# Minibinder variants against a Fusobacteriaceae UPF0102 protein

This site asks a binder to cover aromatic and aliphatic side chains while satisfying the polar backbone of a strand and a rim of basic residues. It lies on the UPF0102 protein SAMN02745174_00709 from Fusobacteriaceae, and the binder is a helical protein of 81 residues. All structures, and all verdicts on whether binding rises, falls or holds, are computed rather than measured.

Target sequence: MISNRSKGFIYEEKAISFLEKEGLHILCKNYMGSYGELDIICKKDKTLIFVEVKYRKNSDYGYGQEAIDTKKQRRLYYTAMEYIRKNRYYNWSIRFDAVIFLDEKIHWIKNILWGDEIGF

Starting binder: NEELLEAARQATERLLRAGPETVRGHLMLASQLAEELLQSGSGSQKAEARRMLEQHEEVAKKFGISFEAVLAFVRQVIKDQ

At the start, binder helix 2 lies across target Y77, M81, I84 and the strand at S93 and I94. Helix 1 meets the target loop around Y90, and helix 4 covers target R74, Y77, Y78 and F120. Each mutant is made from, and compared with, the incumbent, the best design so far.

1. L29G removes a helix 2 leucine that nestles among target M81, I84, Y90 and I94. The mutant is a poorer predicted binder, and the starting design stays. No reliable pose emerges, but glycine probably leaves this hydrophobic patch uncovered and may loosen the helix.

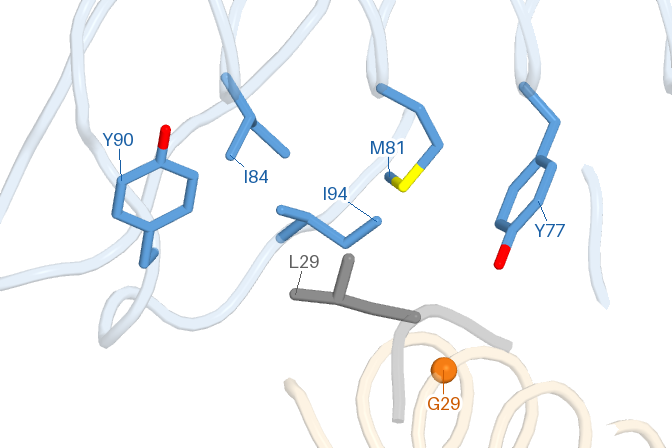
L29G beside target Y77, M81, I84, Y90 and I94, with the old side chain gray, the new residue orange and the target blue. Throughout, dashed lines are the polar contacts of just the one model drawn; the discussion ignores those that don't recur across predictions.

2. E36R reverses the charge of the helix 2 glutamate that forms a salt bridge with target R85. Predicted affinity decreases. The complex cannot be placed with confidence, though the likely cause is an attraction turned into repulsion between two arginines.

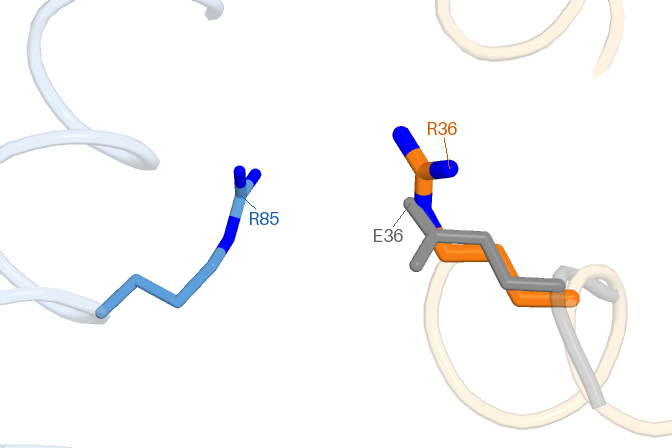
E36R with target R85.

3. A7F puts an aromatic ring on helix 1, where alanine rests against target Y90. The result is a predicted loss. There is no trustworthy pose to inspect, but a space that suits a methyl group may be too tight for a ring.

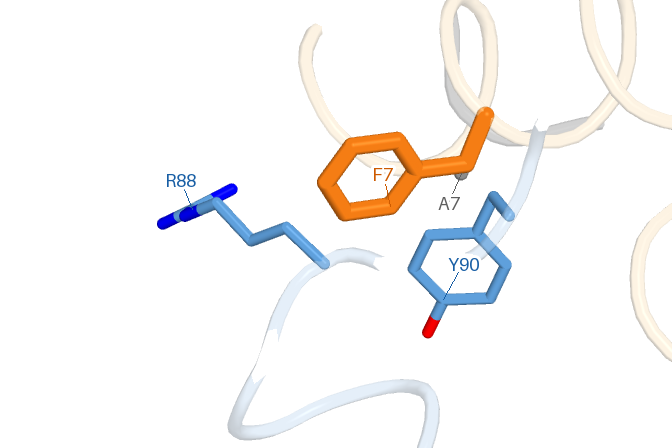
A7F near target R88 and Y90.

4. G25P replaces a glycine early in helix 2 that only grazes target I94. The modelled interface improves greatly, and this mutant becomes the incumbent. Proline packs against target I94 and W114, while binder H26 gains packing on I94 and a hydrogen bond to its backbone. Binder E21 gives up a backbone hydrogen bond to target N111. The ring probably both fills a hydrophobic gap and stiffens the first helical turn, where proline is well tolerated.

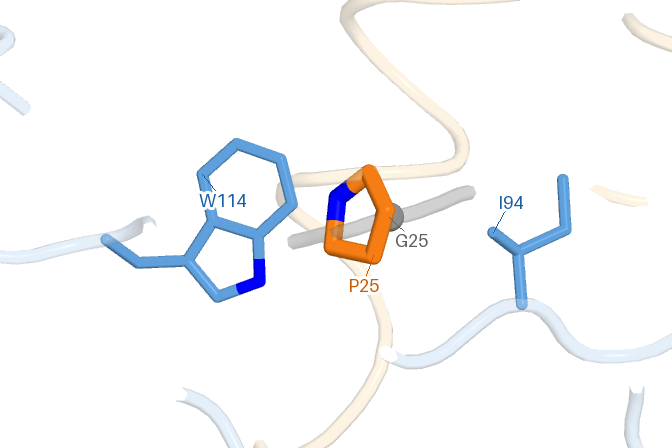
G25P with target I94 and W114.

5. E21V changes a loop glutamate that now just brushes target N111. This mutant is predicted to bind more weakly. Valine makes the same marginal contact, so the contacts do not explain the result; losing a negative charge near a basic surface may matter.

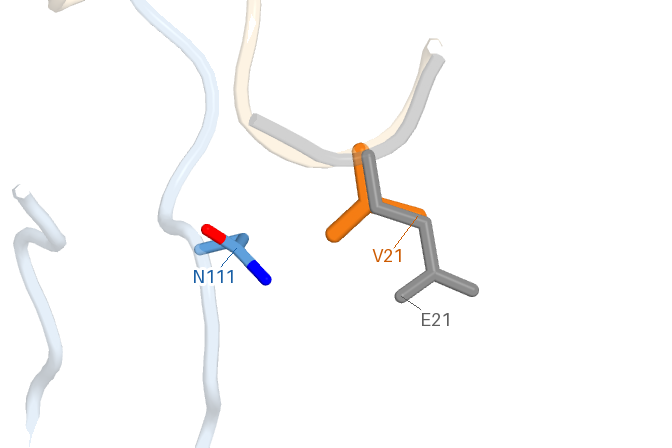
E21V near target N111.

6. A7L gives a branched aliphatic side chain to the alanine facing target Y90. Predicted affinity decreases sharply, and the model settles on no dependable pose. Together with A7F, this suggests that helix 1 approaches the target too closely here to accept bulk, whether aromatic or aliphatic.

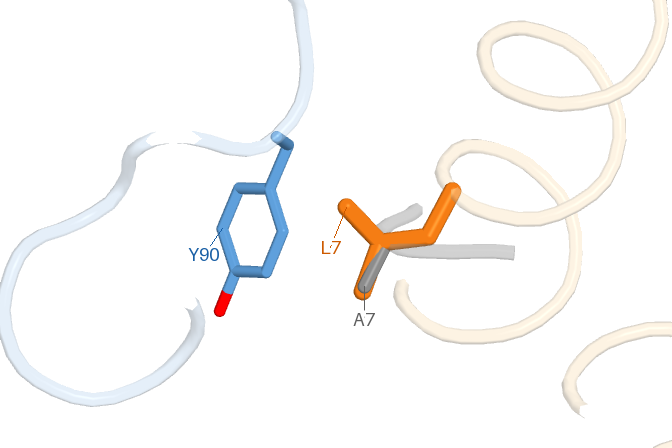
A7L with target Y90.

7. Q76F replaces a helix 4 glutamine that lies at the edge of contact with target R74. The modelled interface deteriorates. Phenylalanine only skims target Y78, and binder Q81 loses its packing on that tyrosine. The ring seems to bury too little surface to compensate.

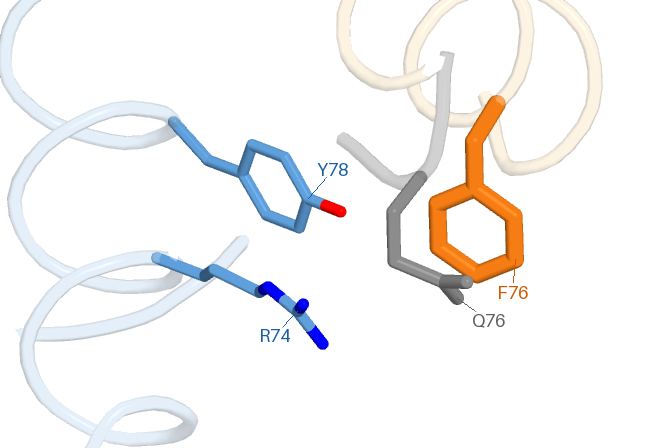
Q76F near target R74 and Y78.

8. M28W enlarges a helix 2 residue that touches target Y77, W114 and F120 and makes a backbone hydrogen bond to Y77. Predicted binding is essentially unchanged, so methionine stays. Tryptophan keeps those contacts and reaches target I118, while binder Q81 comes off target Y78. There appears to be room for a larger hydrophobe, without net benefit.

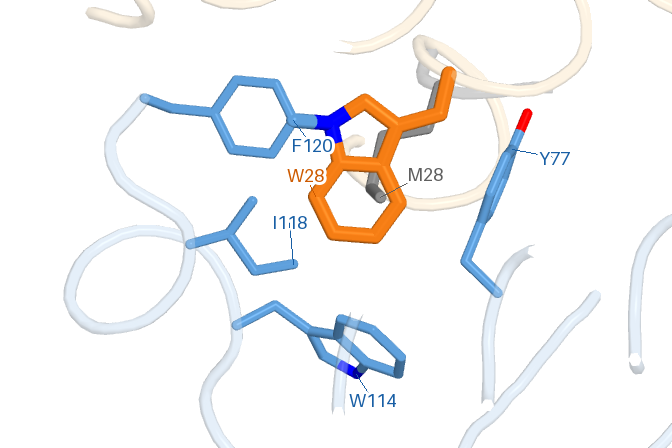
M28W among target Y77, W114, I118 and F120.

9. L29Y alters the leucine that, in the incumbent, lies against target M81 and makes a backbone hydrogen bond to target Y77. A large predicted loss follows, with no credible placement of the binder. Tyrosine is probably too long and too polar at its tip. With glycine also disfavored, the position seems to need a medium-sized hydrophobe.

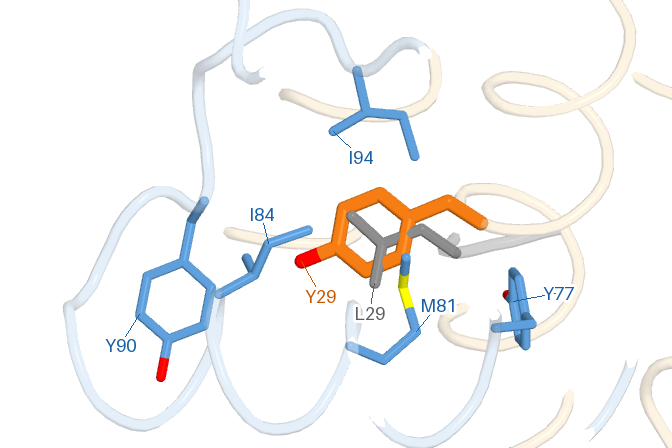
L29Y with target Y77, M81, I84, Y90 and I94.

10. Q10K adds a positive charge to helix 1, where glutamine lightly contacts target Y90 and N91. Predicted affinity holds about level, and the incumbent stands. Lysine retains only a glancing contact with Y90, so its charge presumably remains in solvent.

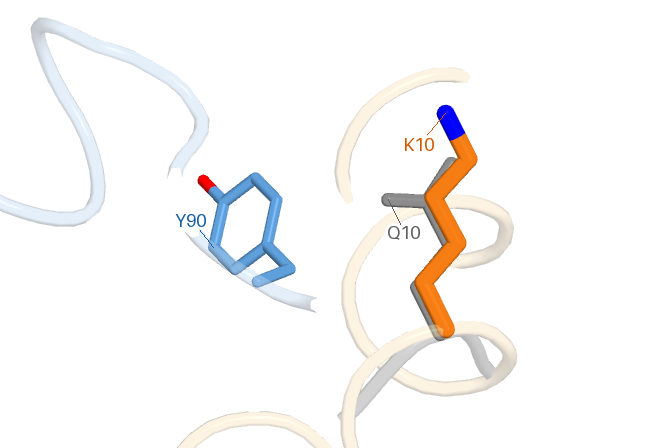
Q10K near target Y90.

11. E36M swaps the salt-bridge partner of target R85 for a neutral side chain of similar length. The mutant is a much poorer predicted binder. Methionine finds no stable contact, and the changes spread: binder R14 and R17 lose hydrogen bonds to target S93 and N91, respectively, while binder H26 trades packing on target I94 for a hydrogen bond to S93. Since both neutralizing and reversing the charge are costly, the salt bridge itself probably helps anchor the binder.

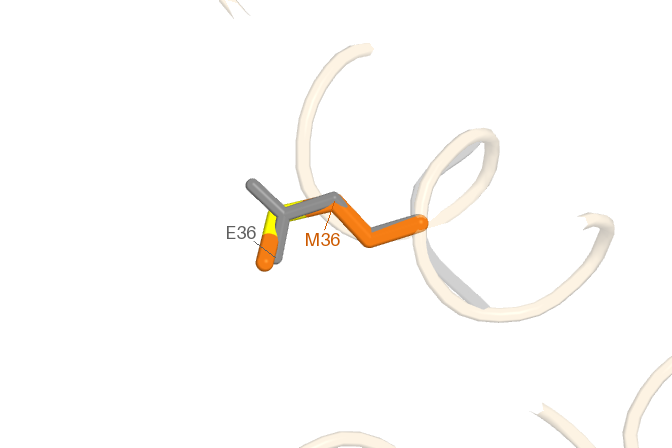
E36M with the old binder laid onto the new pose and no target residue near enough to draw.

12. H26N shortens the helix 2 residue that sits on target S93 and I94 and hydrogen bonds to the I94 backbone. This is a predicted gain, and the new incumbent carries G25P/H26N. Asparagine keeps those contacts and adds a bond to the backbone of target W92; its compact amide probably matches the strand better than imidazole does. Nearby, binder Q10 settles onto target Y90, and binder R14 moves its hydrogen bond from target S93 to the N91 backbone, approaching the like charge of target K46.

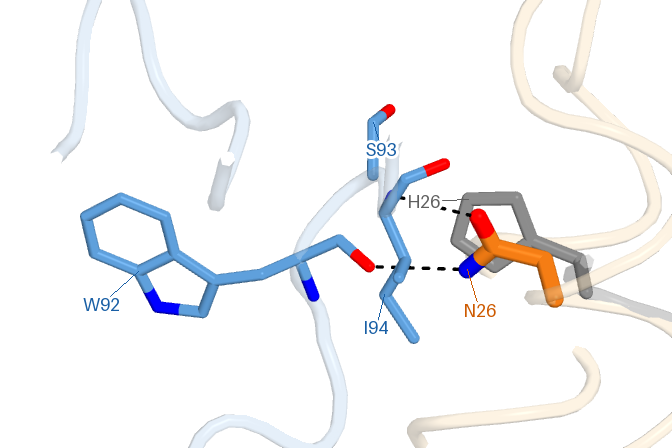
H26N beside target W92, S93 and I94.

13. N26R places a long cation where asparagine bonds to the backbone of target W92 and I94. The mutant is predicted to bind far more weakly. Its pose is uncertain, but arginine likely overshoots the backbone groups that a short amide reaches, and it brings positive charge to an already basic region.

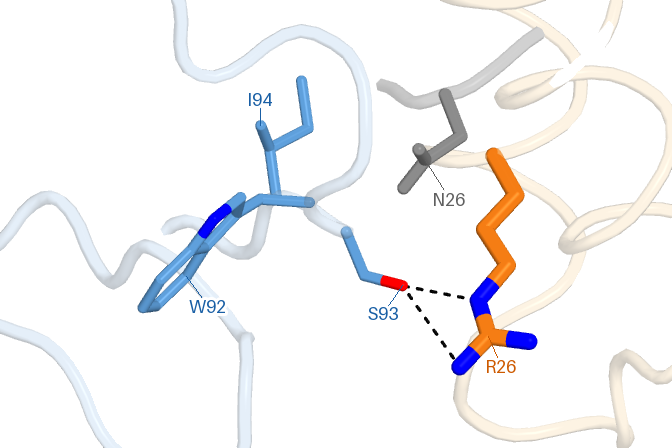
N26R with target W92, S93 and I94.

14. P25G restores glycine where proline now contacts target I94 and F96. The modelled interface deteriorates markedly, so proline is kept. Glycine scarcely reaches target I94 and W114, binder L29 loses I94, and binder R14 loses a hydrogen bond to target N91. A new salt bridge from binder E21 to target K110 and packing of binder F73 on target Q73 do not compensate. Proline's packing and rigidity appear to matter with either histidine or asparagine next door.

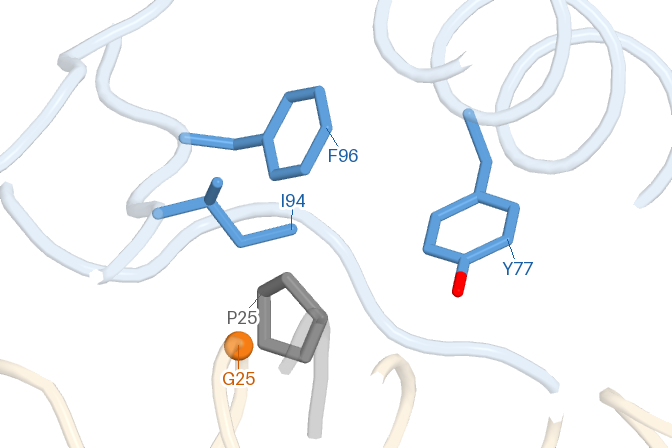
P25G near target Y77, I94 and F96.

15. R24N trims a helix 2 arginine that leans on target W114. The prediction shows no real change, and arginine remains. Asparagine still contacts W114 and adds a hydrogen bond to its backbone, while binder T22 meets target R95. The new bond may simply repay the cost of removing water from its partners.

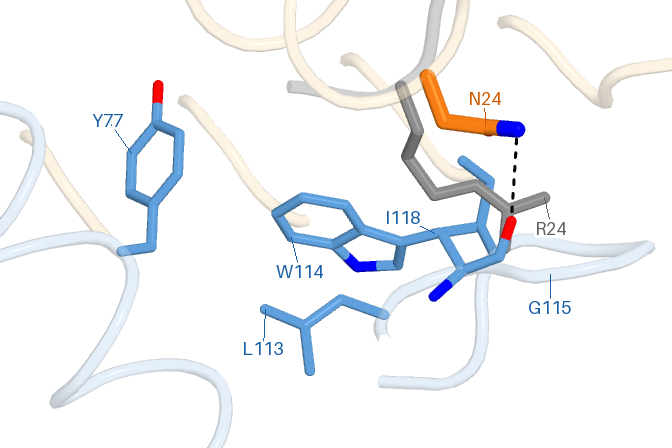
R24N with target Y77, L113, W114, G115 and I118.

16. V77A takes two methyl groups from a helix 4 residue lying against target Y78. Predicted affinity increases, and the mutation joins the incumbent. Alanine still touches Y78, and contacts appear elsewhere: binder Q32 with target M81, binder A69 with target G119, and a backbone hydrogen bond between binder Q81 and target Y35. The smaller side chain plausibly lets helix 4 seat more closely.

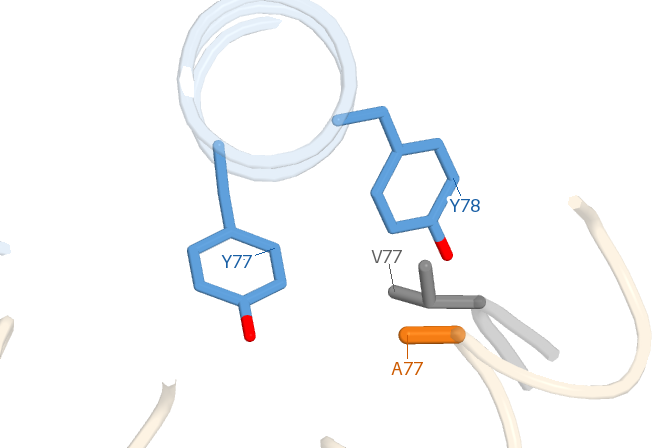
V77A beside target Y77 and Y78.

17. Q10E makes an acid of the glutamine now packed against target Y90 and N91. The outcome is neutral for predicted binding, so glutamine is retained. Glutamate holds both contacts, although binder A69 and F73 lose target G119 and F120, respectively. Taken with Q10K, this suggests that charge matters little here.

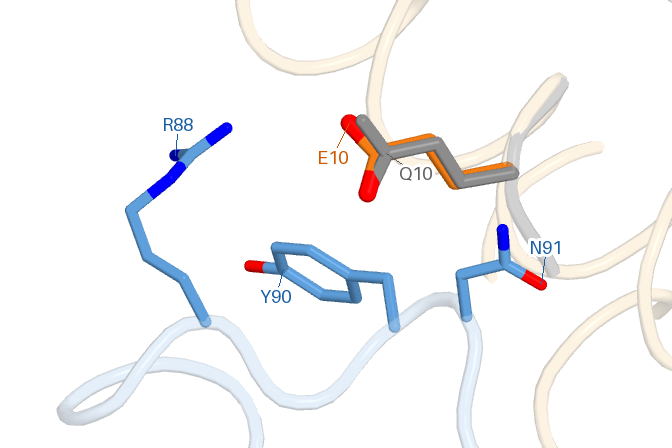
Q10E near target R88, Y90 and N91.

18. S66E changes a loop serine that makes only fleeting contact with target G119. Predicted affinity stays much the same, and the incumbent is unchanged. Glutamate is equally peripheral and probably faces solvent; binder A69 loses its contact with G119 at no evident cost.

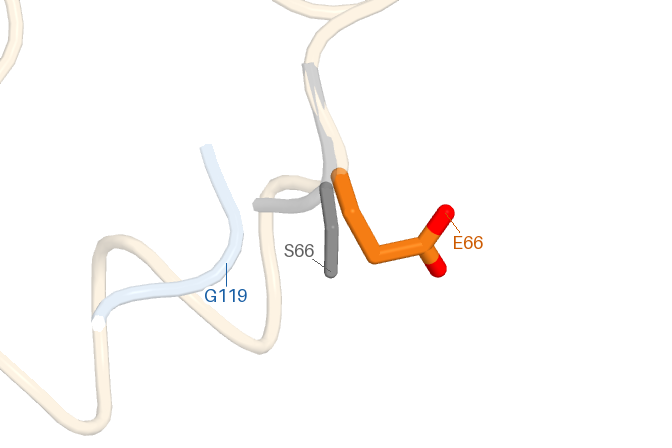
S66E near target G119.

19. N26P substitutes proline for the asparagine that covers target S93 and I94 and bonds to the W92 and I94 backbone. The mutant is a poorer predicted binder and is set aside. Proline hardly reaches I94 and has no side-chain group for hydrogen bonding. Also lost are a hydrogen bond from binder R14 to target N91, a salt bridge from binder E21 to target R95, and packing of binder T22 on target S93. The amide probably helps hold this whole stretch against the strand.

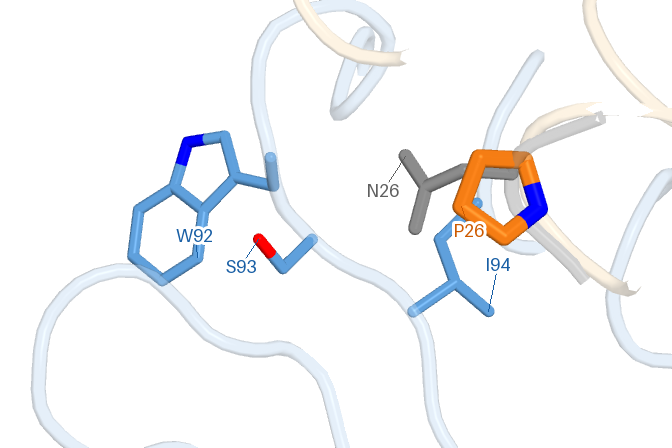
N26P beside target W92, S93 and I94.

The best design overall is G25P/H26N/V77A, a far better predicted binder than the start, with a confidently modelled interface.

Final sequence: NEELLEAARQATERLLRAGPETVRPNLMLASQLAEELLQSGSGSQKAEARRMLEQHEEVAKKFGISFEAVLAFVRQAIKDQ

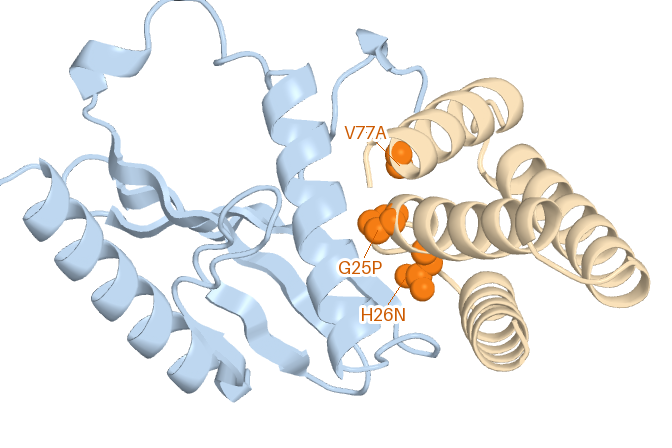
The whole final complex, with the target pale blue, the binder pale orange and the side chains of G25P/H26N/V77A as orange spheres.

The predictions favor an interface carried by binder helix 2. Position 25 prefers proline to glycine against target I94 and F96, and position 26 prefers a short amide that bonds to the backbone of target W92 and I94. Position 29 suits a leucine-sized hydrophobe among target M81, I84 and I94, and position 36 an acid paired with target R85. Position 28 accepts methionine or tryptophan against the target's aromatic cluster of Y77, W114 and F120.

On the flanking helices, small side chains are favored where the binder meets a tyrosine: alanine at 7 against target Y90, and alanine at 77 against target Y78. Binder Q32 and F73 also contact target Y77 in the model, but neither is varied here. Positions 10, 24 and 66 tolerate the polar replacements tried, without predicted gain. The predictions argue against bulk at 7, glycine at 25 or 29, tyrosine at 29, arginine or proline at 26, loss of the acid at 36, and the hydrophobic replacements valine at 21 and phenylalanine at 76.